# Editing a minibinder against a Bacteroidota peptidyl-prolyl cis-trans isomerase

Target isomerase: MTESGSGLRYMIYEEGNGLTAKKGILATINYSIKVITGDIVYSSRQDGPLTFIVGKGEVISGLEEGILLLNVGDKAKFIIPSHLAYGLVGDGNLIPAKTTLIYDIELLNLKQPN

Starting binder: DSIKVTSATVEETDEENGFTQYLVSVTASKVDLDDDSAIDPDDFEGKTFKLNVVKNPSGKWWALIPDPDGNGPRPSRLDEDEFDLDLRELLQ

Co-folded model of the target and the binder:
């Protein structure tokens, strides 16, 4: 895996051939989110794919950084320490305080927002 | 973008892998964020809330913005040039 200066760790394990994500574009992803102890706490299998505008603070900062590394069709794993996620508080639900997350991401689509 | 505060109290400190996190109770007098931010300043101005501040190994800072309903941080952050408070004096 590769580690960035922010402490984000990542590996692109399947490469697509599409466009690269950038700030201001509408991204659609499949995802599964695990706590480091191995339990999946959220997934697009349960809730459907996630669509968001890159760079607008709609997702945790680790994913905001990580999505910029991806092309459409990529599958990647991100290990996201709590300082790039839900910090010392957690998400008030299934993610405790001080918790490192594992995001498994497929970038499905990029589209100019209307 | 900035958060201007009138008080700040460190509630919790955690250090791991060269990163330090602080949970800081702050009272904000003004919150100036970009117009297209997912954060509504009216949720924070004039209120006391907990701010999750991060310091990286090279001394750069950022903050994780809390959910006003108390459900942990929102998925956005502010970098240190967006603070209008010298948190370094409070976090020493």

All structures and binding effects here are computed rather than measured, so they may be mistaken.

## p.Gln21Ile, p.Leu64Phe and p.Pro73Ile

Q: Do p.Gln21Ile, p.Leu64Phe and p.Pro73Ile give the target a stronger partner than the starting binder?

A: No, a far weaker one is predicted, with no reliable placement on the target. Originally, binder Gln21 hydrogen-bonds to target Ser82 and rests against His83 and Leu88. Binder Leu64 skims the same loop, while Pro73 meets target Tyr86 and Val89. Isoleucine cannot make Gln21's side-chain hydrogen bond, which may contribute. The starting binder remains the current lead.

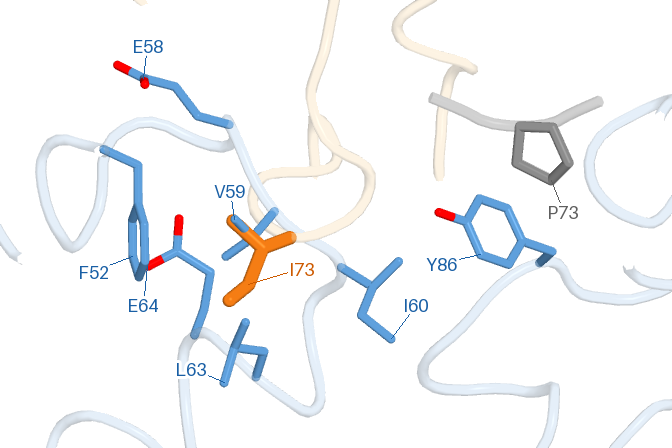
The p.Pro73Ile edit is overlaid on the earlier pose near target Val59, Ile60 and Tyr86, with the old side chain gray, the new one orange and target residues blue. The close-ups each come from a single predicted structure, whose polar contacts are dashed; only those that persist from model to model count as bonds in the text.

## p.Phe19Glu, p.Ala38Glu and p.Asn52Phe

Q: Is the mutant with p.Phe19Glu, p.Ala38Glu and p.Asn52Phe a gain, a loss or neutral for binding?

A: A large predicted loss, with an uncertain pose. In the current lead, Phe19 lies against target Ser6 and His83, Ala38 grazes target Lys56 and Gly57, and Asn52 hydrogen-bonds to the backbone of target Leu88. Trading a ring for a charge at 19 and an amide for a ring at 52 could disturb either contact.

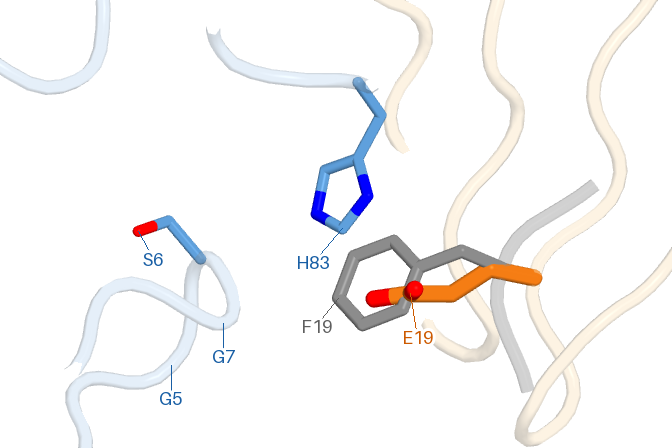
The p.Phe19Glu edit is overlaid on the earlier pose beside target Ser6 and His83.

## p.Glu12Pro, p.Phe19Tyr and p.Leu23Thr

Q: Is binding impaired by p.Glu12Pro, p.Phe19Tyr and p.Leu23Thr?

A: Yes, severely, according to the prediction, and no dependable pose emerges. The edits remove binder Glu12's salt bridge to target Lys98 and shorten Leu23, which covers target Leu88 and Val89. Tyrosine merely adds a hydroxyl at 19. Proline lacks the backbone NH used in strand pairing, so it may also unsettle the binder's first strand.

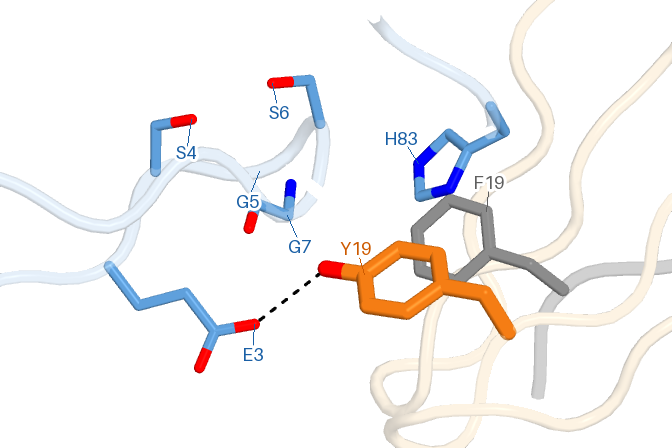
The p.Phe19Tyr edit is shown with target Gly5, Ser6 and His83.

## p.Asp14Glu, p.Asn52Arg and p.Pro75Glu

Q: Relative to the current lead, would p.Asp14Glu, p.Asn52Arg and p.Pro75Glu be expected to raise or lower binding?

A: Lower it, most likely, and the new contacts are uncertain. Binder Asp14 normally touches target Leu88 and forms a salt bridge with Lys98, while Pro75 sits on target Glu58, Val59 and Ile60. Glutamate keeps the charge at 14 but changes its reach, and arginine may be too long for Asn52's spot beside the target backbone.

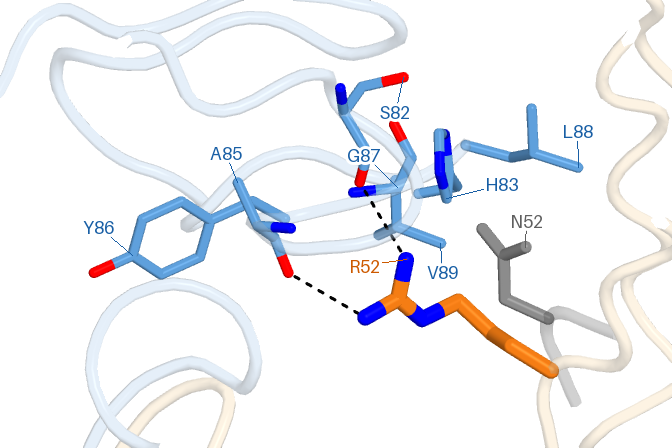
The p.Asn52Arg edit is shown with target Tyr86, Gly87 and Leu88.

## p.Gln21Leu, p.Gly72Met and p.Pro75Glu

Q: Would the target find a stronger partner in the mutant carrying p.Gln21Leu, p.Gly72Met and p.Pro75Glu?

A: No, a weaker one in the model. Binder Leu21 stays against target His83 and Leu88 but gives up the Ser82 hydrogen bond. Met72 reaches target Tyr31 and Tyr42, and Glu75 makes a backbone-to-backbone hydrogen bond with target Glu58.

The pose shifts, however. Binder Glu16 picks up target Ser82 and His83, but Val54 and Trp62 no longer nestle against His83, nor Asn52 against Leu88. The new contacts apparently fail to compensate.

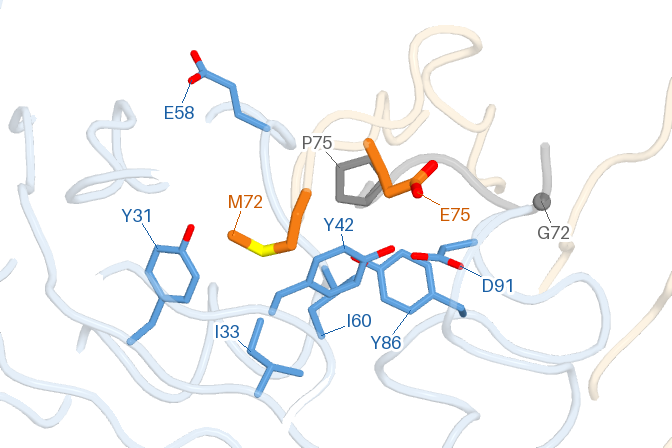
The p.Pro75Glu and p.Gly72Met edits are shown with target Tyr31, Tyr42, Glu58 and Tyr86.

## p.Gln21Glu and p.Ser76Asn

Q: Gain, loss or neutral: how do p.Gln21Glu and p.Ser76Asn affect binding?

A: A large computed loss, without a trustworthy pose. Glutamate keeps Gln21's shape but replaces its hydrogen-bond donor with a negative charge, which may sit poorly among target Ser82, His83 and Leu88. Binder Ser76, which touches target Gly57, grows at the same time, so the cause stays open.

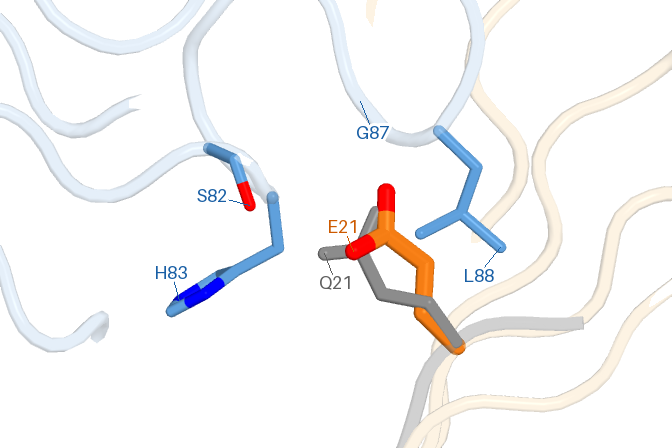
The p.Gln21Glu edit is shown with target Ser82, His83 and Leu88.

## p.Glu12Pro, p.Phe19Leu and p.Leu64Gln

Q: Does binding suffer with p.Glu12Pro, p.Phe19Leu and p.Leu64Gln?

A: Yes, a steep drop is predicted, and the binder cannot be placed reliably. Proline again interrupts the first strand and removes the salt bridge to target Lys98. Position 19 loses its ring beside target His83, and position 64 turns polar. Both proline mutants fare badly, although neither isolates that edit.

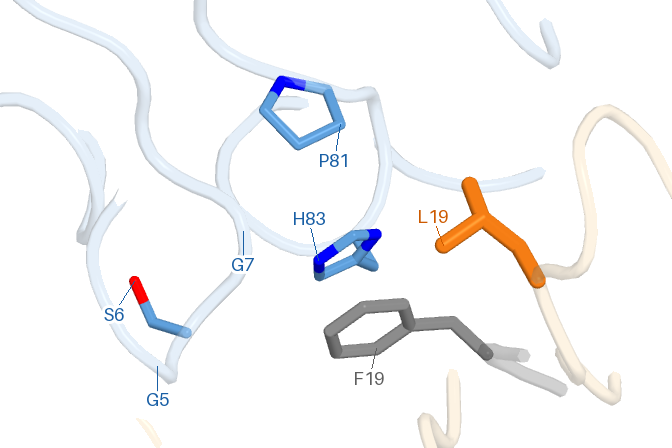
The p.Phe19Leu edit is overlaid on the earlier pose near target Ser6, Pro81 and His83.

## p.Leu23Phe and p.Asp36Ser

Q: Should we expect p.Leu23Phe and p.Asp36Ser to raise or lower binding?

A: Lower it, most likely, with the pose left unresolved. Phenylalanine may be an awkward fit where binder Leu23 meets target Leu88 and Val89, and serine cannot reproduce binder Asp36's salt bridge with target Lys56. Either could matter.

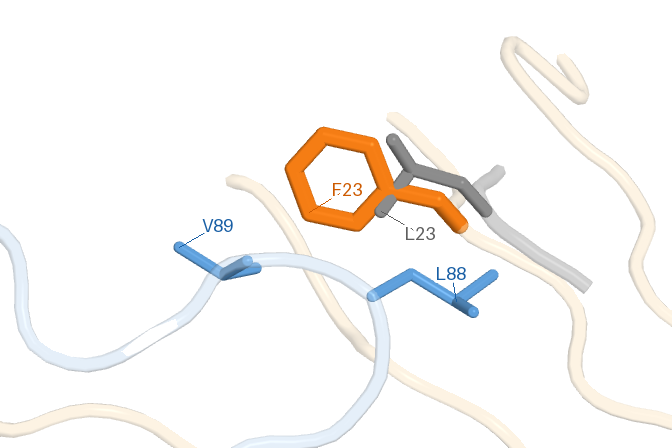
The p.Leu23Phe edit is shown with target Leu88 and Val89.

## p.Leu23Met and p.Ala38Pro

Q: Do p.Leu23Met and p.Ala38Pro make a stronger partner than the current lead?

A: No, the prediction is a weaker one. Binder Met23 touches target Leu88 and Val89 just as leucine does. Pro38 still brushes target Lys56, losing only alanine's faint contact with Gly57. These contacts do not explain the decline.

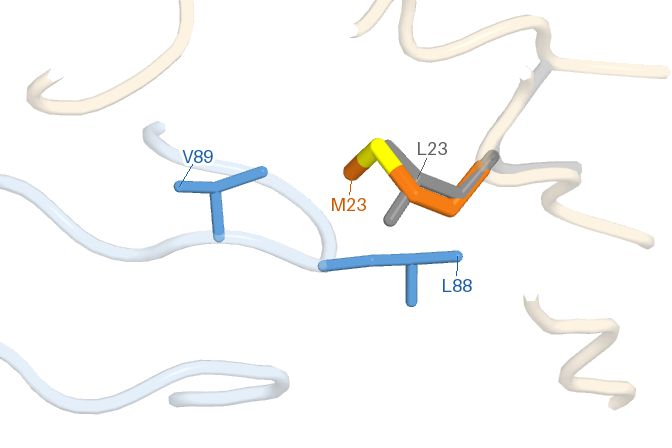
The p.Leu23Met edit is shown with target Leu88 and Val89.

## p.Glu12Tyr, p.Phe19Leu and p.Leu64Phe

Q: Would you label p.Glu12Tyr, p.Phe19Leu and p.Leu64Phe a gain, a loss or neutral?

A: Neutral, as modelled, so the current lead stays. Binder Tyr12 replaces the salt bridge to target Lys98 with a hydrogen bond and leans on Leu88. Leu19 keeps target His83 but loses Ser6, while Phe64 presses more firmly against target His83, Tyr86 and Gly87.

Elsewhere, binder Pro66 and Pro68 gain target Val89, while the Asp36 salt bridge and Arg77's contact with target Ser61 disappear. The changes seem to balance. Leu19 and Phe64 each appeared in a poor mutant earlier, so neither is ruinous in every setting.

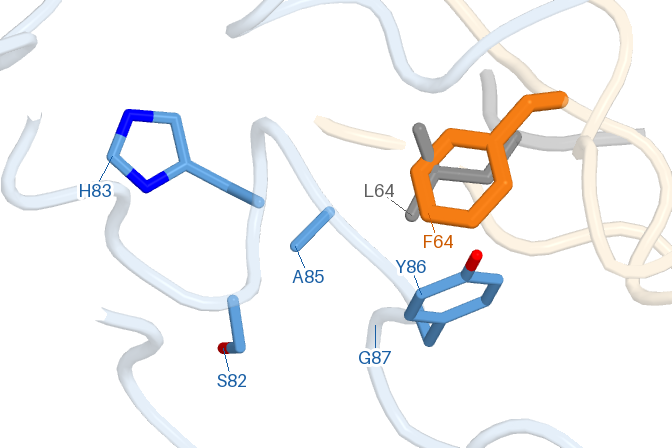
The p.Leu64Phe edit is shown with target His83, Tyr86 and Gly87.

## p.Asp14Val, p.Gln21Asn and p.Val54Ser

Q: Is binding impaired by p.Asp14Val, p.Gln21Asn and p.Val54Ser?

A: Yes, heavily in the prediction, and no clear pose remains. Valine cannot form Asp14's salt bridge with target Lys98. Asparagine keeps Gln21's amide but may fall short of target Ser82, and serine offers target His83 less nonpolar surface than binder Val54 does.

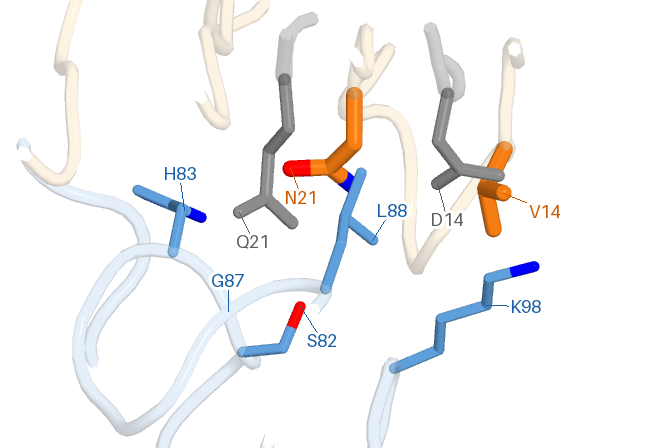
The p.Gln21Asn and p.Asp14Val edits are shown with target Ser82, His83, Leu88 and Lys98.

## p.Asp14Ala, p.Phe19His and p.Tyr22Phe

Q: Which way would p.Asp14Ala, p.Phe19His and p.Tyr22Phe be expected to move binding?

A: Down, most likely, and the placement is doubtful. Alanine removes the charge that pairs binder Asp14 with target Lys98. Histidine keeps a ring at 19, and binder Tyr22 only grazes target Leu88 to begin with. The missing salt bridge is a plausible cause, though not an isolated one.

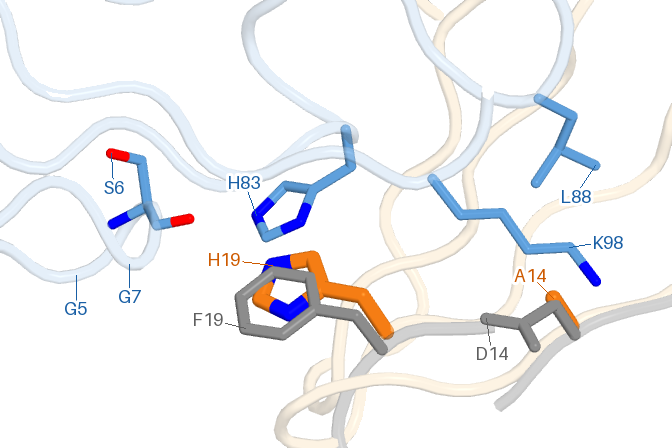
The p.Phe19His and p.Asp14Ala edits are shown with target Ser6, His83, Leu88 and Lys98.

## p.Asp14Asn, p.Phe19Ile and p.Gln21Ile

Q: Does the target get a stronger partner from p.Asp14Asn, p.Phe19Ile and p.Gln21Ile?

A: No, a much weaker one is expected, with no credible pose. Asparagine preserves Asp14's size but lacks its charge for target Lys98. The isoleucines replace the ring and amide that meet target His83 and Ser82, so neighboring contacts may be weakened together.

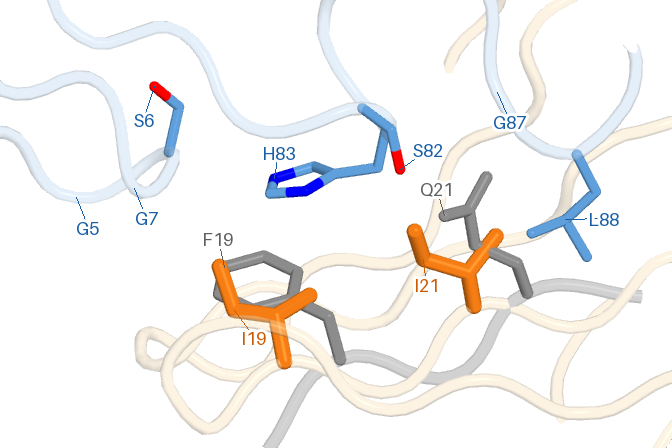
The p.Gln21Ile and p.Phe19Ile edits are shown with target Ser6, Ser82, His83 and Leu88.

## p.Gln21Asn and p.Trp62His

Q: Do p.Gln21Asn and p.Trp62His count as a gain, a loss or neutral?

A: A large predicted loss, with the new contacts unknown. Binder Trp62 lies against target His83 and hydrogen-bonds to its backbone, while Gln21 also touches that histidine. Shrinking both side chains may leave it poorly supported, even though each replacement can still hydrogen-bond.

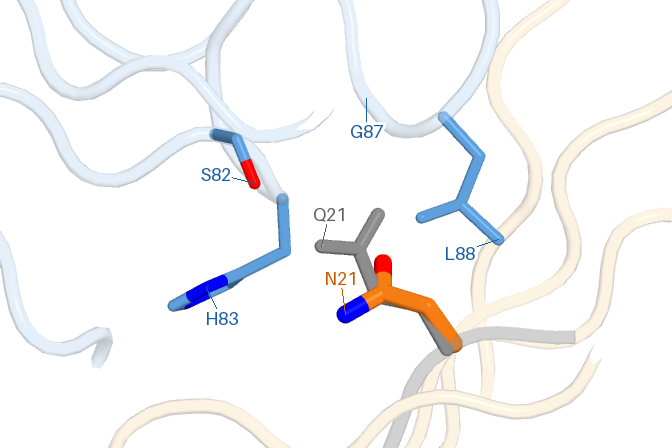
The p.Gln21Asn edit is shown with target Ser82, His83 and Leu88.

## p.Glu12Trp, p.Pro75Asp and p.Ser76Tyr

Q: Do p.Glu12Trp, p.Pro75Asp and p.Ser76Tyr impair binding?

A: No, it is predicted to be about preserved, and the current lead is kept. Binder Trp12 trades the salt bridge with target Lys98 for contact with Leu88. Asp75 and Tyr76 only skim the target's Gly57 to Ile60 stretch, where proline and serine sit closer. The large ring at 12 may offset that looser fit, and Glu12's charge looks dispensable.

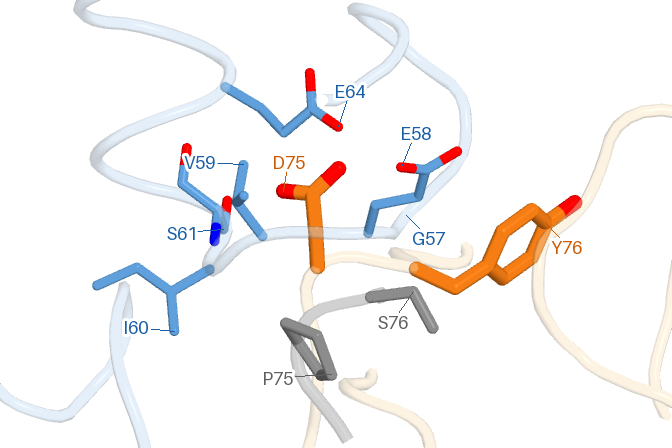
The p.Pro75Asp and p.Ser76Tyr edits are shown with target Gly57, Glu58, Val59 and Ile60.

## p.Pro75Val and p.Arg77Met

Q: Relative to the current lead, would p.Pro75Val and p.Arg77Met be expected to raise or lower binding?

A: Raise it, most likely, and this mutant becomes the current lead. Binder Val75 keeps proline's contacts with target Val59 and Ile60, adds Tyr86, and forms a backbone-to-backbone hydrogen bond with Glu58. Met77 makes a similar bond with target Gly57, whereas arginine rested on Ser61.

Replacing proline frees a backbone NH, probably helping this strand pair with the target's loop. Glu75 also bonded to Glu58 in a weaker-scoring mutant, so that bond is no guarantee. Valine's nonpolar branch may suit the site better, though Met77 could share the credit.

The pose shifts too. Binder Glu12, Glu16 and Asn17 gain target Leu88, His83 and Ser6 respectively, while Glu12 and Asp36 lose their salt bridges.

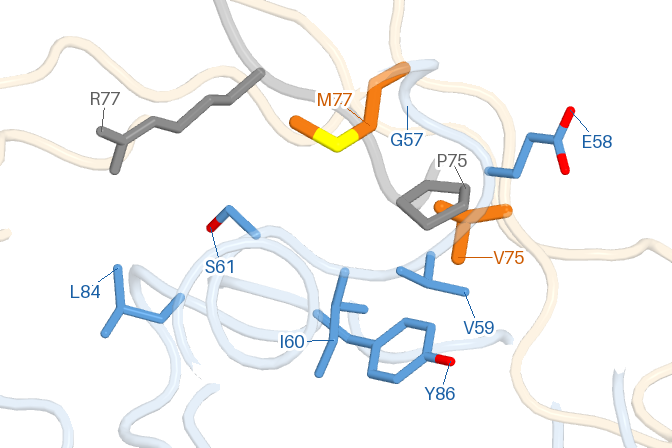
The p.Pro75Val and p.Arg77Met edits are shown with target Gly57, Glu58, Val59, Ile60 and Tyr86.

## p.Glu16Asp, p.Leu23Asn and p.Asn71Ser

Q: Do p.Glu16Asp, p.Leu23Asn and p.Asn71Ser give the target a stronger partner than the current lead?

A: No, an equivalent one in the model, so they are not carried forward. The shorter Asp16 eases away from target His83, position 23 switches from target Leu88 to Val89, and Ser71 loses a faint contact with target Tyr31. Binder Asp36 also approaches the like-charged target Glu58. In this setting, position 23 apparently tolerates a polar residue.

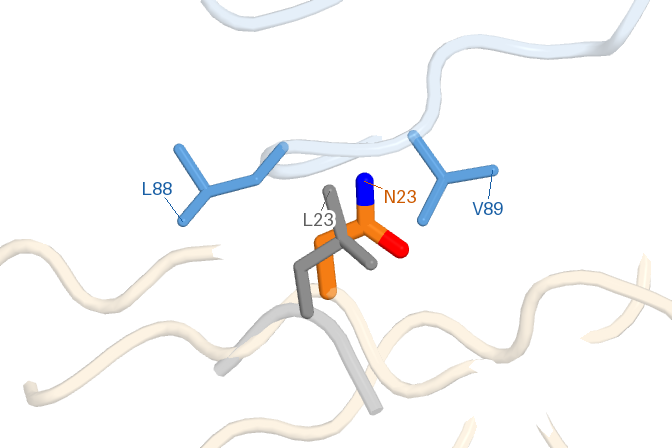
The p.Leu23Asn edit is shown with target Leu88 and Val89.

## p.Asp1Lys, p.Phe19His and p.Asp42Ser

Q: Is the mutant with p.Asp1Lys, p.Phe19His and p.Asp42Ser a gain, a loss or neutral?

A: A predicted gain, making it the current lead. Binder His19 keeps phenylalanine's contacts with target Ser6 and His83 but loses Leu84. Lys1 comes just within reach of target Lys56, and position 42 still has no lasting contact. Elsewhere, binder Asn52 gains a hydrogen bond to the backbone of target Tyr86, and Val75 settles against Glu58.

Those gains may help, as might making the binder less negative, but no edit is isolated. His19 also appeared in a mutant that fared worse, so it cannot simply take the credit.

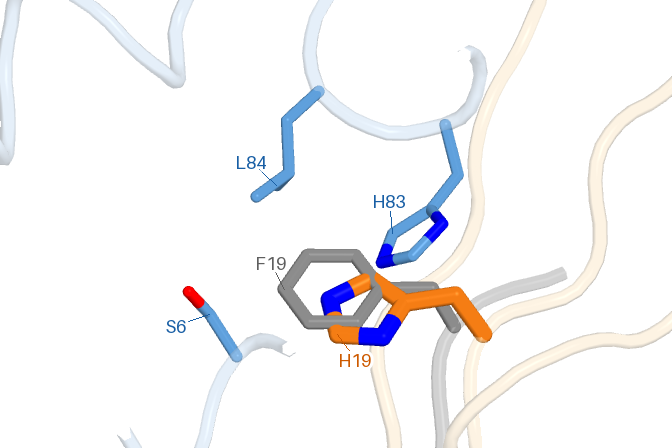
The p.Phe19His edit is shown with target Ser6, His83 and Leu84.

## The resulting design

The best design carries p.Asp1Lys, p.Phe19His, p.Asp42Ser, p.Pro75Val and p.Arg77Met. It is predicted to bind far better than the start, with a confidently modelled interface.

Final binder: KSIKVTSATVEETDEENGHTQYLVSVTASKVDLDDDSAIDPSDFEGKTFKLNVVKNPSGKWWALIPDPDGNGPRVSMLDEDEFDLDLRELLQ

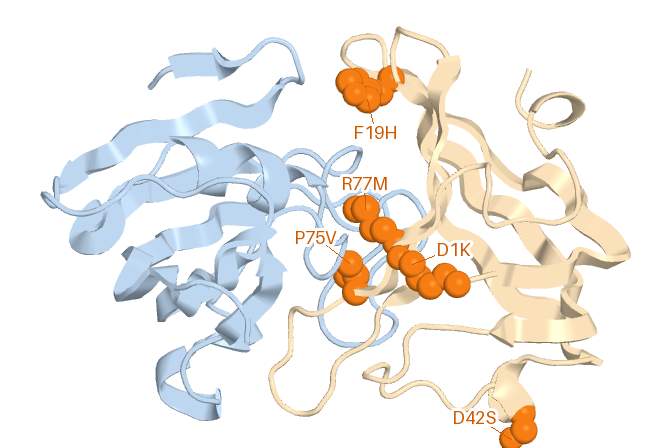
The whole final complex is shown with the target pale blue, the binder pale orange and the side chains that differ from the start as orange spheres.

## What this target wants from a binder

The predictions favor a binder that holds two target loops. Around target Ser82 to Val89, they favor glutamine at binder position 21, hydrogen-bonding to Ser82 and the His83 backbone, and asparagine at 52, reaching the Tyr86 backbone. His19 and Val54 cover target His83, while Asp14 touches Leu88 and supplies a negative charge for Lys98. Every mutant replacing Asp14, Gln21 or Asn52 fares worse, though always alongside other edits.

Along target Gly57 to Ser61, the predictions favor a strand offering backbone hydrogen bonds and nonpolar side chains, as Val75 and Met77 do together. Nearby, binder Leu64 meets target Ile60 and Tyr86, Pro73 meets Tyr31 and Ile33, and Arg74 forms a salt bridge with Glu58.

Binder position 12 accepts aromatic rings beside target Leu88, and the effects at 19 and 23 seem to depend on context. The predictions argue against proline at 12, acidic residues at 75, bulky replacements at 52, and shrinking several side chains around target His83 at once.